The target was a bacterial cytochrome P450, or possibly a single domain of one, from a family of heme enzymes that oxidize small molecules. Its binding site combined an exposed beta strand with a largely hydrophobic surface on the neighbouring helices.

The target sequence: MQLNNYTGPSLDTTINATSSMIWLFAQNPHQWQLLREQPELIPNAIDEVLRLETPVQGFSRYTTESVEVDDVTIPSGSRVLVLYGAANRDDRHFADPTVFDIERHNAGDHLGLGHGRHACPGAHLARLEMRSLLNALLPKVAGFDLVESSLAINNTTRGLATCTVRVIAA

The starting design, a minibinder of 81 residues: SFYMTFYGNGLPEVEDEDGDEIVIEMTINMDELKEAARRLAGIEEDISDEEAYEILEENRLSYFFDREDDFSKMRLPPRYN

Folding the sequences together gives this model.
């Protein structure tokens, strides 16, 4: 199977889901408490954030040969929109896909930062920023009260335009 | 208690209940920072701390670091007057 990667506006800068991460923990206080009790879950929690709140929702690709998917043949020269956000919420792969669960065993199967040779160049930086923030907050923060939030969603991206939380000290 | 406000993608602004800015320092593993910089720039060989900084600066990411301190620390948020 061959697909040419068509890249729109840049993925070569920071992909940063820190606001989405805090927004999810503010809405799921039991998950924050669990992370405080088991900080070794940090890498899986980051994967679960990226699965559920996928920053880049999809990309267009062109086929260079006919491609069969299940019982459908996609002809050569077809423009195919690959929907990472939808795939990350597919209930045939992810049980209860809309639930934020930092213990989800297959959270790492997500496509939120791309895959293989098509992985986002900023993925390592994004993960470093997320885990650095969590490491700084876990010993000091008992929880978050969501004060306000507003989503910024377009055809290809999802994220928060603003998010304010009140931090509850440990 | 204090407040964290995110404006889009990025690290938050942190303020106390009076609206005064709070600076939170985060410790960063330099080997991990170099790996992130190499991946961002498409470089496979080892790089120096200064090369990592230059890559981040070219991508407008150096504002996360105190320019007077070592690169192993990141601050939330930068202080502007």
């Amino acid at each position: 199977m061959q697909l040419n990667n068509y890249t729109g506006p840049s993925l070569d800068t920071t992909i940063n889901a820190t606001s989405s991460m805090i927004w999810l923990f503010a809405q799921n206080p039991h998950q924050w408490q669990l992370l405080r009790e088991q900080p070794e879950l940090i890498p899986n929690a980051i994967d679960e954030v990226l699965r559920l709140e996928t920053p880049v929702q999809g990309f267009s690709r062109y086929t260079t040969e006919s491609v069969e998917v299940d019982d459908v043949t996609i002809p050569s020269g077809s423009r195919v929109l690959v929907l990472y956000g939808a795939a990350n919420r597919d209930d045939r792969h992810f049980a209860d896909p809309t639930v934020f669960d930092i213990e989800r065993h297959n959270a790492g199967d997500h496509l939120g930062l791309g895959h293989g040779r098509h992985a986002c160049p900023g993925a390592h930086l994004a993960r470093l920023e997320m885990r650095s923030l969590l490491n700084a907050l876990l010993p000091k923060v008992a929880g978050f009260d969501l004060v306000e939030s507003s989503l910024a969603i377009n055809n290809t991206t999802r994220g928060l335009a603003t998010c304010t939380v009140r931090v509850i000290a440990a | 208690s204090f407040y964290m406000t995110f404006y889009g993608n990025g690290l938050p602004e942190v303020e106390d209940e009076d609206g005064d800015e709070i600076v939170i320092e985060m410790t960063i593993n330099m080997d991990e920072l170099k790996e992130a910089a190499r991946r961002l720039a498409g470089i496979e060989e080892d790089i120096s701390d200064e090369e990592a900084y230059e890559i981040l600066e070219e991508n407008r990411l150096s504002y996360f670091f105190d320019r007077e301190d070592d690169f192993s620390k990141m601050r939330l948020p930068p202080r502007y007057n």

The structures and binding effects described here all came from computation, and none was measured in a laboratory.

At the start, the binder's first strand paired with the target's strand through backbone hydrogen bonds to Cys163, Val165 and Val167. The binder's first helix lay across the target's His124, Leu125 and Leu128. A script chose the edits, applying each set to the best design so far.

## Round 1: Positions 6, 32 and 64

This round changed Phe6 to Leu, Glu32 to Thr and Phe64 to Asp. On the first strand, Phe6 had nestled against the target's Thr18, Ser19, Ile22 and Cys163. Helical Glu32 had formed a salt bridge with the target's Arg131, while Phe64, in a loop, only grazed the target's Glu129.

The variant's predicted affinity sank far below that of the starting design, and it was dropped. It could not be placed reliably on the target. A smaller side chain at 6, a lost charge pair and an acid near Glu129 were all plausible causes, but the round could not separate them.

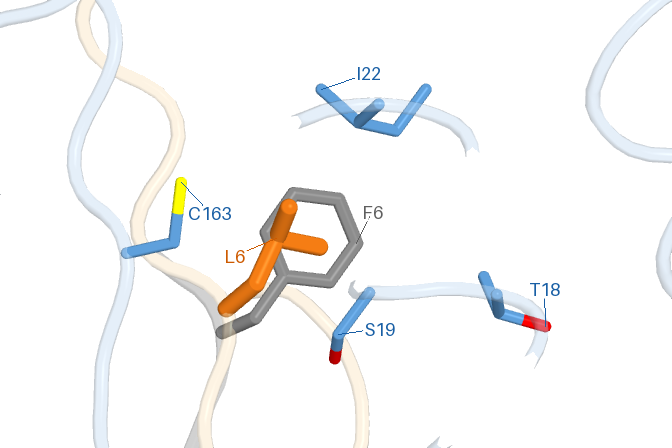
Phe6 to Leu beside the target's Thr18, Ser19, Ile22 and Cys163, with the old side chain gray, the new one orange and target residues blue. In every panel, a dashed line is a polar contact in that particular model; some don't hold up in repeat predictions, and the text doesn't count them.

## Round 2: Positions 13 and 39

Next came Glu13 to Asp and Arg39 to His. Glu13, on the second strand, had no lasting contact with the target, and Arg39, on the first helix, leaned on the target's His124.

The pair was expected to improve binding, and both edits were carried forward. Asp13 stayed clear of the target. His39 kept the His124 contact, reached the target's Pro121 and hydrogen bonded to the backbone of its Cys120. A compact polar ring may have fitted this spot better than a long, flexible arginine, though neither edit was tested alone.

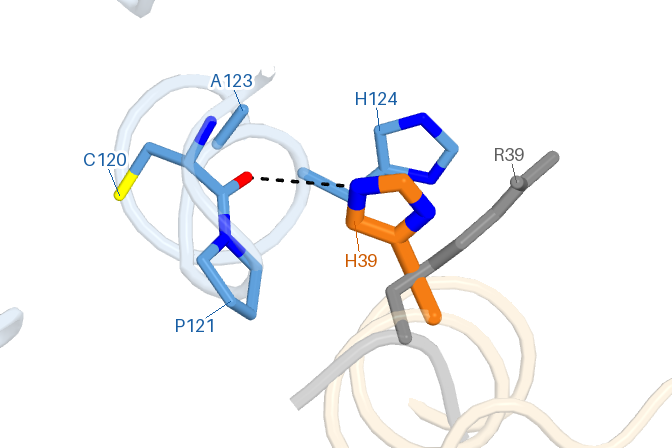
Arg39 to His beside the target's Cys120, Pro121, Ala123 and His124.

## Round 3: Position 3

The single edit was Tyr3 to Trp, on the first strand, where the tyrosine had rested against the target's Val147 and Arg166.

With Trp in place, the modelled binder appeared to match the best design so far, and Tyr stayed. The larger ring kept Arg166 but lost Val147, suggesting that either aromatic could cover the arginine and that extra bulk added little.

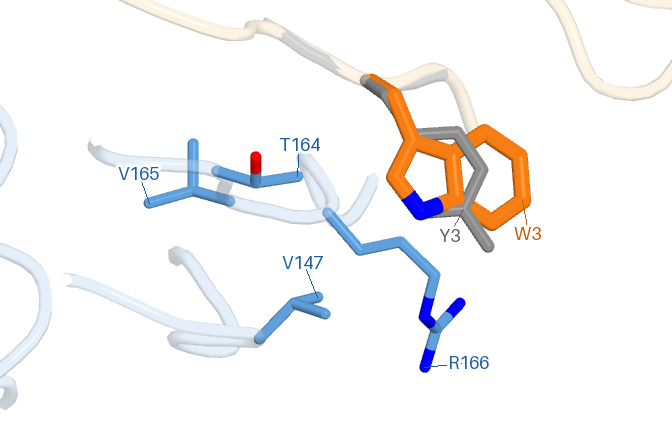
Tyr3 to Trp beside the target's Val147, Thr164, Val165 and Arg166.

## Round 4: Positions 56 and 63

This round paired Leu56 to Met with Tyr63 to Lys. Leu56, on the second helix, had touched the target's Leu125, and the loop residue Tyr63 had touched the target's Leu11.

With these edits, the prediction was for badly compromised binding, so neither was kept. Met56 still reached Leu125, but Lys63 left Leu11 and merely brushed the target's Pro121 as the binder moved. Trading an aromatic ring for a charge beside a leucine may have hurt, although Met56 could have contributed.

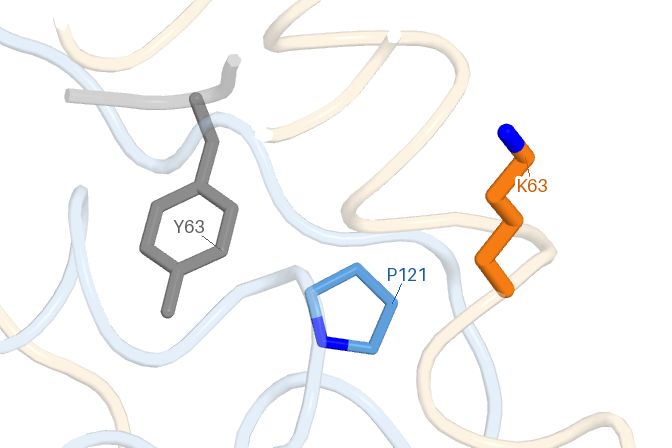
Tyr63 to Lys near the target's Pro121, with the old binder overlaid on the new pose.

## Round 5: Position 32

Here Glu32 to Gln removed the charge from the helix residue that paired with the target's Arg131.

The variant seemed, in the prediction, to bind about as strongly as the best design so far, which kept its Glu. Gln32 replaced the salt bridge with a hydrogen bond to the same arginine, so a neutral polar partner was apparently enough.

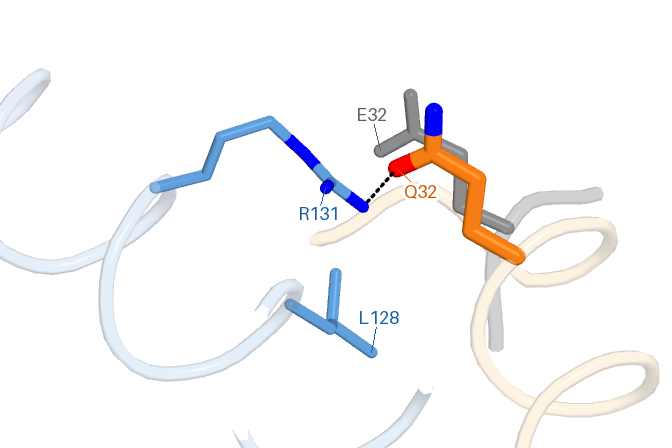
Glu32 to Gln beside the target's Leu128 and Arg131.

## Round 6: Positions 3, 10 and 26

Tyr3 to Trp returned alongside Gly10 to Ile and Met26 to Asn. Tyr3 had contacted the target's Val147 and Arg166, and the loop residue Gly10 had skimmed its Ile15. Met26, on the third strand, had spread across the target's Ser132, Leu133 and Ala136.

The computed result was much weaker binding, and the set was discarded. No dependable bound arrangement emerged. Since Trp3 alone had made little difference, suspicion fell on the others: isoleucine may have strained a loop that needed glycine's flexibility, or polar asparagine may have covered the Leu133 patch poorly.

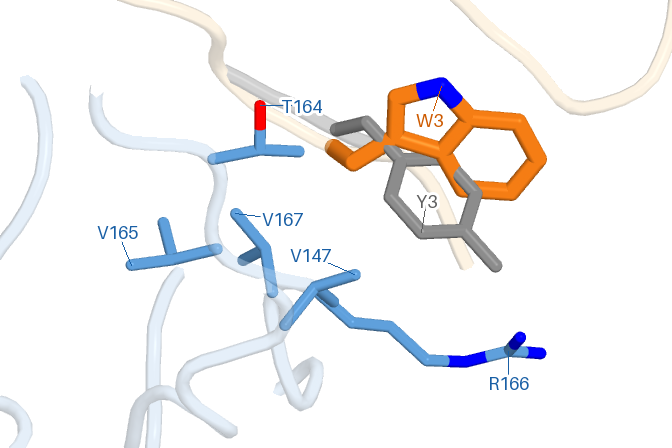
Tyr3 to Trp beside the target's Val147, Thr164, Val165, Arg166 and Val167.

## Round 7: Positions 6, 64 and 65

The edits were Phe6 to Asp, Phe64 to His and Phe65 to Asp. Phe6 had sat against the target's Thr18, Ser19 and Ile22, while the loop residues Phe64 and Phe65 met its Glu129 and Leu125, respectively.

Predicted affinity fell far below the best design so far, and all three phenylalanines stayed. The binder again lacked a trustworthy position. Putting acids against isoleucine and leucine is generally costly, but no single edit could be blamed. As in round 1, positions 6 and 64 had changed together.

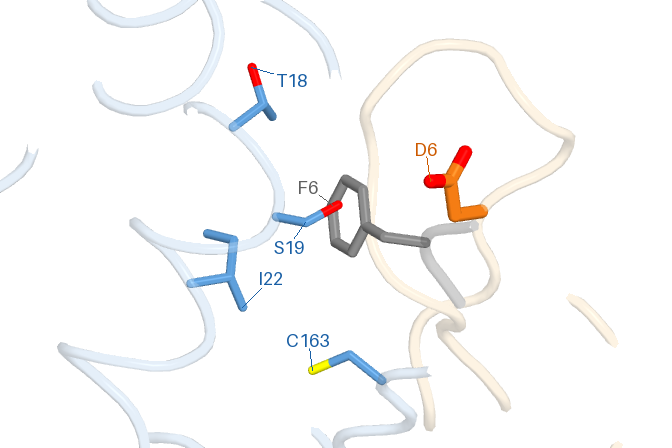
Phe6 to Asp beside the target's Thr18, Ser19, Ile22 and Cys163.

## Round 8: Position 63

Tyr63 to Phe took just the hydroxyl off the loop residue that touched the target's Leu11.

The edit was expected to weaken binding and was not kept. Phe63 contacted the target's Glu129 in place of Leu11, and the binder's Thr5 lost its packing against the target's Thr164. The hydroxyl may have helped orient the ring or its loop, although no hydrogen bond from it to the target had been seen.

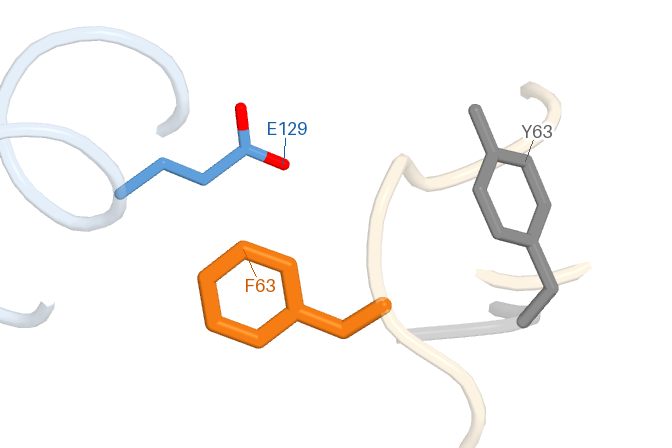
Tyr63 to Phe near the target's Glu129, with the old binder overlaid on the new pose.

## Round 9: Position 63 again

Tyr63 to Lys was now tried alone, again replacing the ring that met the target's Leu11.

With Lys in place, the modelled binder appeared to underperform the best design so far, and Tyr remained. Lys63 found no stable partner, and the binder settled differently. The predicted loss was smaller than in round 4, hinting that Met56 had added to that one. With both Phe and Lys giving up Leu11, tyrosine's particular mix of ring and hydroxyl seemed to matter.

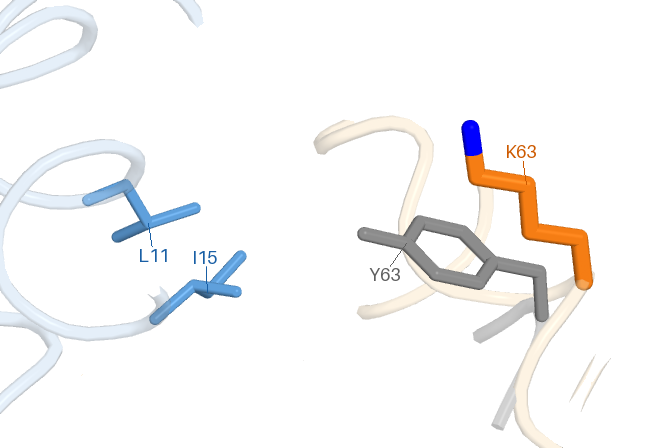
Tyr63 to Lys near the target's Leu11 and Ile15.

## Round 10: Positions 2, 12 and 57

This round combined Phe2 to Tyr, Pro12 to Val and Glu57 to Val. Phe2, on the first strand, had held the target's Val167 through both packing and backbone hydrogen bonding. Pro12, on the second strand, and Glu57, on the second helix, had no persistent target contacts.

Binding was predicted to improve, and all three edits were carried forward. Tyr2 preserved the Val167 interactions, neither valine engaged the target, and the binder's Met4 lost touch with the target's Ile22 and Phe144. The contacts did not explain the gain. Valine generally suits a strand better than proline, so a steadier fold was one untested possibility.

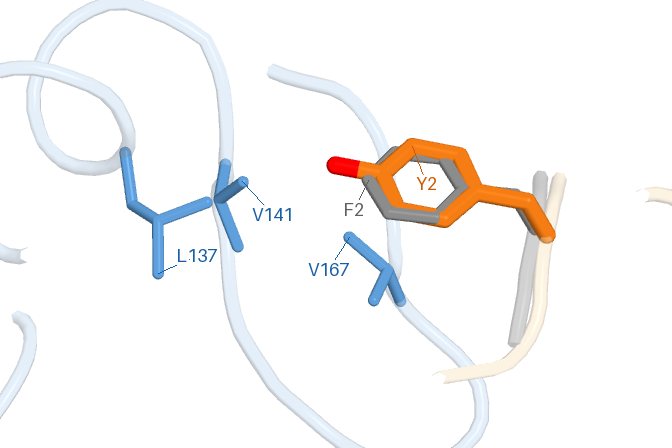
Phe2 to Tyr beside the target's Leu137, Val141 and Val167.

## Round 11: Positions 64 and 76

Phe64 to Lys came with Leu76 to Ile. Phe64 had lain against the target's Ile15 and Glu129, and Leu76, on the fourth strand, against its Leu133.

In the prediction, this variant bound about as strongly as the best design so far, and it was set aside. Ile76 retained Leu133, while Lys64 kept both neighbours and added a salt bridge to Glu129. Lysine's carbon chain may have partly stood in for the ring, with the charge pair making up the difference.

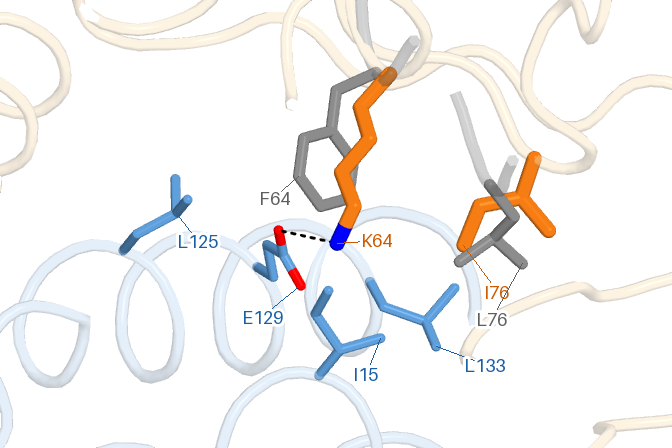
Phe64 to Lys and Leu76 to Ile beside the target's Ile15, Leu125, Glu129 and Leu133.

## Round 12: Positions 7, 8 and 39

The edits were Tyr7 to Glu, Gly8 to Gln and His39 to Met. In the loop after the first strand, Tyr7 had lightly touched the target's Leu160, Ala161 and Thr162, and Gly8 had made a backbone hydrogen bond with Ala161. His39 had engaged the target's Cys120, Pro121 and His124.

Weaker binding was computed, so none was kept. The binder shifted, Glu7 and Gln8 made only glancing contacts, and Met39 retained just His124. Hydrogen bonds to the target's Ala161 and Cys120 vanished, as did the one between the binder's Leu40 and the target's Pro121. Loosening both regions at once probably accounted for the decline.

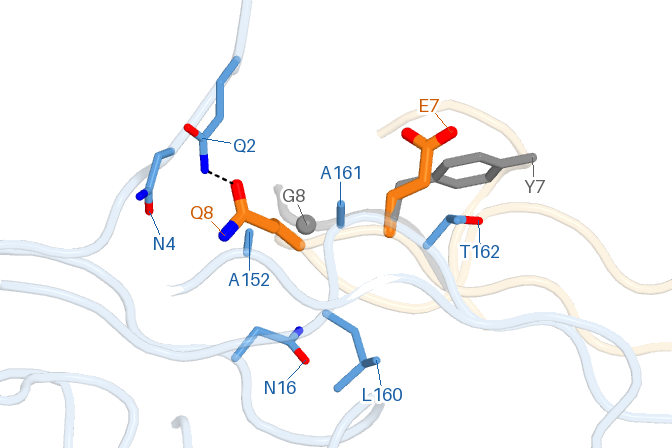
Gly8 to Gln and Tyr7 to Glu near target residues including Asn16, Ala152, Leu160, Ala161 and Thr162.

## Round 13: Position 35

Glu35 to Arg reversed a charge on the first helix, where the glutamate had rested on the target's His124.

Predicted affinity stayed about level with the best design so far, and Glu was retained. Arg35 made no lasting contact, while the binder's Ser62 picked up a hydrogen bond to the target's Glu129. The contact at position 35 seemed dispensable.

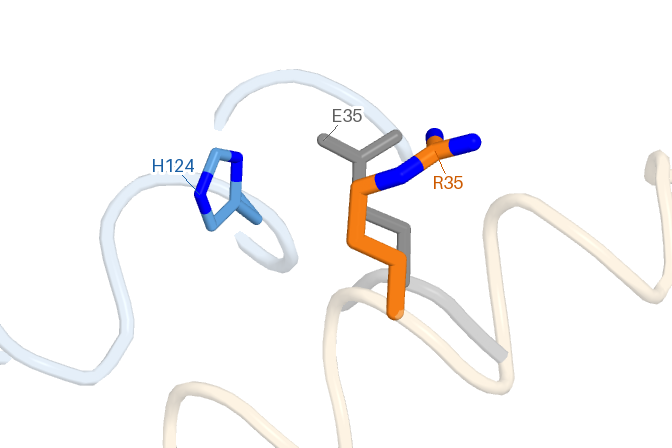
Glu35 to Arg near the target's His124.

## Round 14: Position 28

Ile28 to Glu altered a loop residue that had pressed against the target's Leu128.

This edit was expected to weaken binding sharply and was rejected. Glu28 lost hold of the target, the binder moved, and its Met74 and Leu76 came away from the target's Glu129 and Leu133. A charged group was probably a poor partner for the leucine, and the disturbance spread well beyond it.

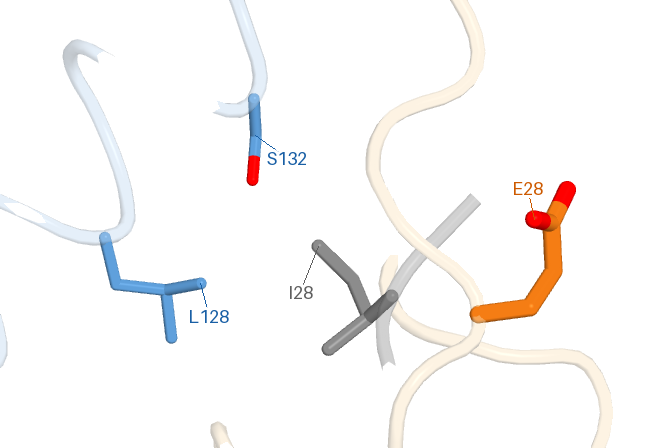
Ile28 to Glu beside the target's Leu128 and Ser132.

## Round 15: Position 52

Ala52 to Leu enlarged a residue on the second helix that had no regular contact with the target.

With Leu in place, the modelled binder appeared to outbind the best design so far, and the edit was kept. Leu52 did not reach the target either, but the binder's Val12, Ile24 and Leu61 gained contacts with the target's Ile15, Leu137 and Leu11, respectively. Meanwhile, Glu35 left the target's His124, and His39 lost its bond to the target's Cys120. Leucine may have improved the binder's internal packing, indirectly seating other hydrophobic side chains.

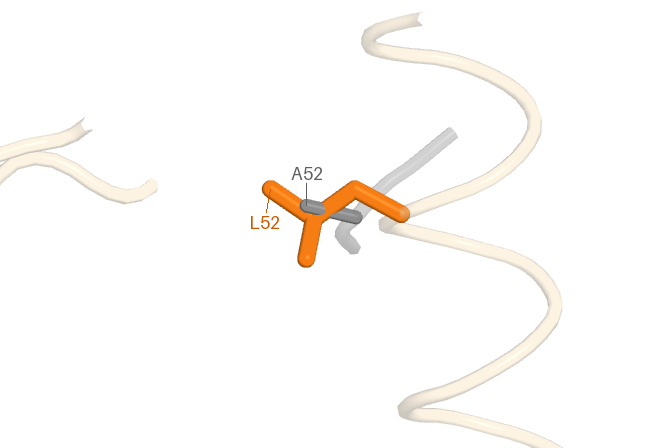
Ala52 to Leu, with no target residue close enough to be drawn.

## What this target wants

The best design overall came from round 15, and its sequence was: SYYMTFYGNGLVDVEDEDGDEIVIEMTINMDELKEAARHLAGIEEDISDEELYEILVENRLSYFFDREDDFSKMRLPPRYN

It carried Phe2 to Tyr, Pro12 to Val, Glu13 to Asp, Arg39 to His, Ala52 to Leu and Glu57 to Val. It was predicted to bind far better than the starting design, with a confidently modelled interface.

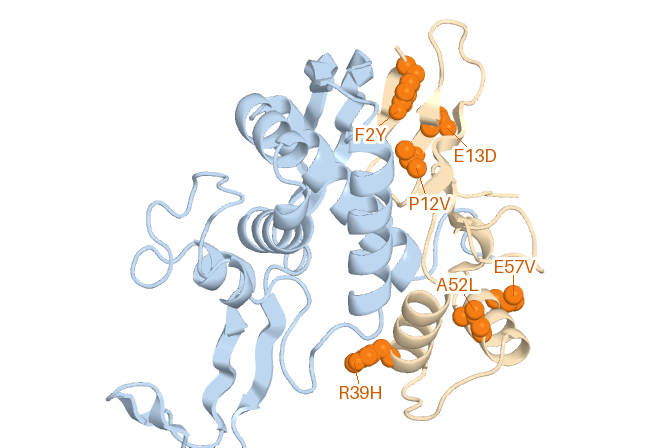
The whole final complex, with the target pale blue, the binder pale orange and side chains that differ from the start as orange spheres.

The predictions favored a binder strand paired with the target's Cys163 to Val167, followed by Gly8 bonding to the target's Ala161. Along that strand, they favored aromatics at 2 and 3, with Met4 and Phe6 reaching the target's Ile22, though Phe6 was never changed alone.

Against the target's helices, the clearest preferences were for hydrophobic Ile28 and for Tyr63, even though neither appeared among the final model's main contacts. That model had the binder's Ile24, Met26 and Leu76 covering the target's Leu133, and Leu61 and Phe64 meeting its Leu11. Polar groups fitted nearby: Glu or Gln at 32 facing the target's Arg131, and His39, which ended up hydrogen bonded to the target's His124. Leu52 suggested that positions away from the interface also deserve attention.

The predictions argued against putting charges opposite the target's Leu128 or Leu11, against dropping the Tyr63 hydroxyl and, less certainly, against replacing Phe6, Met26 or the loop glycines at 8 and 10.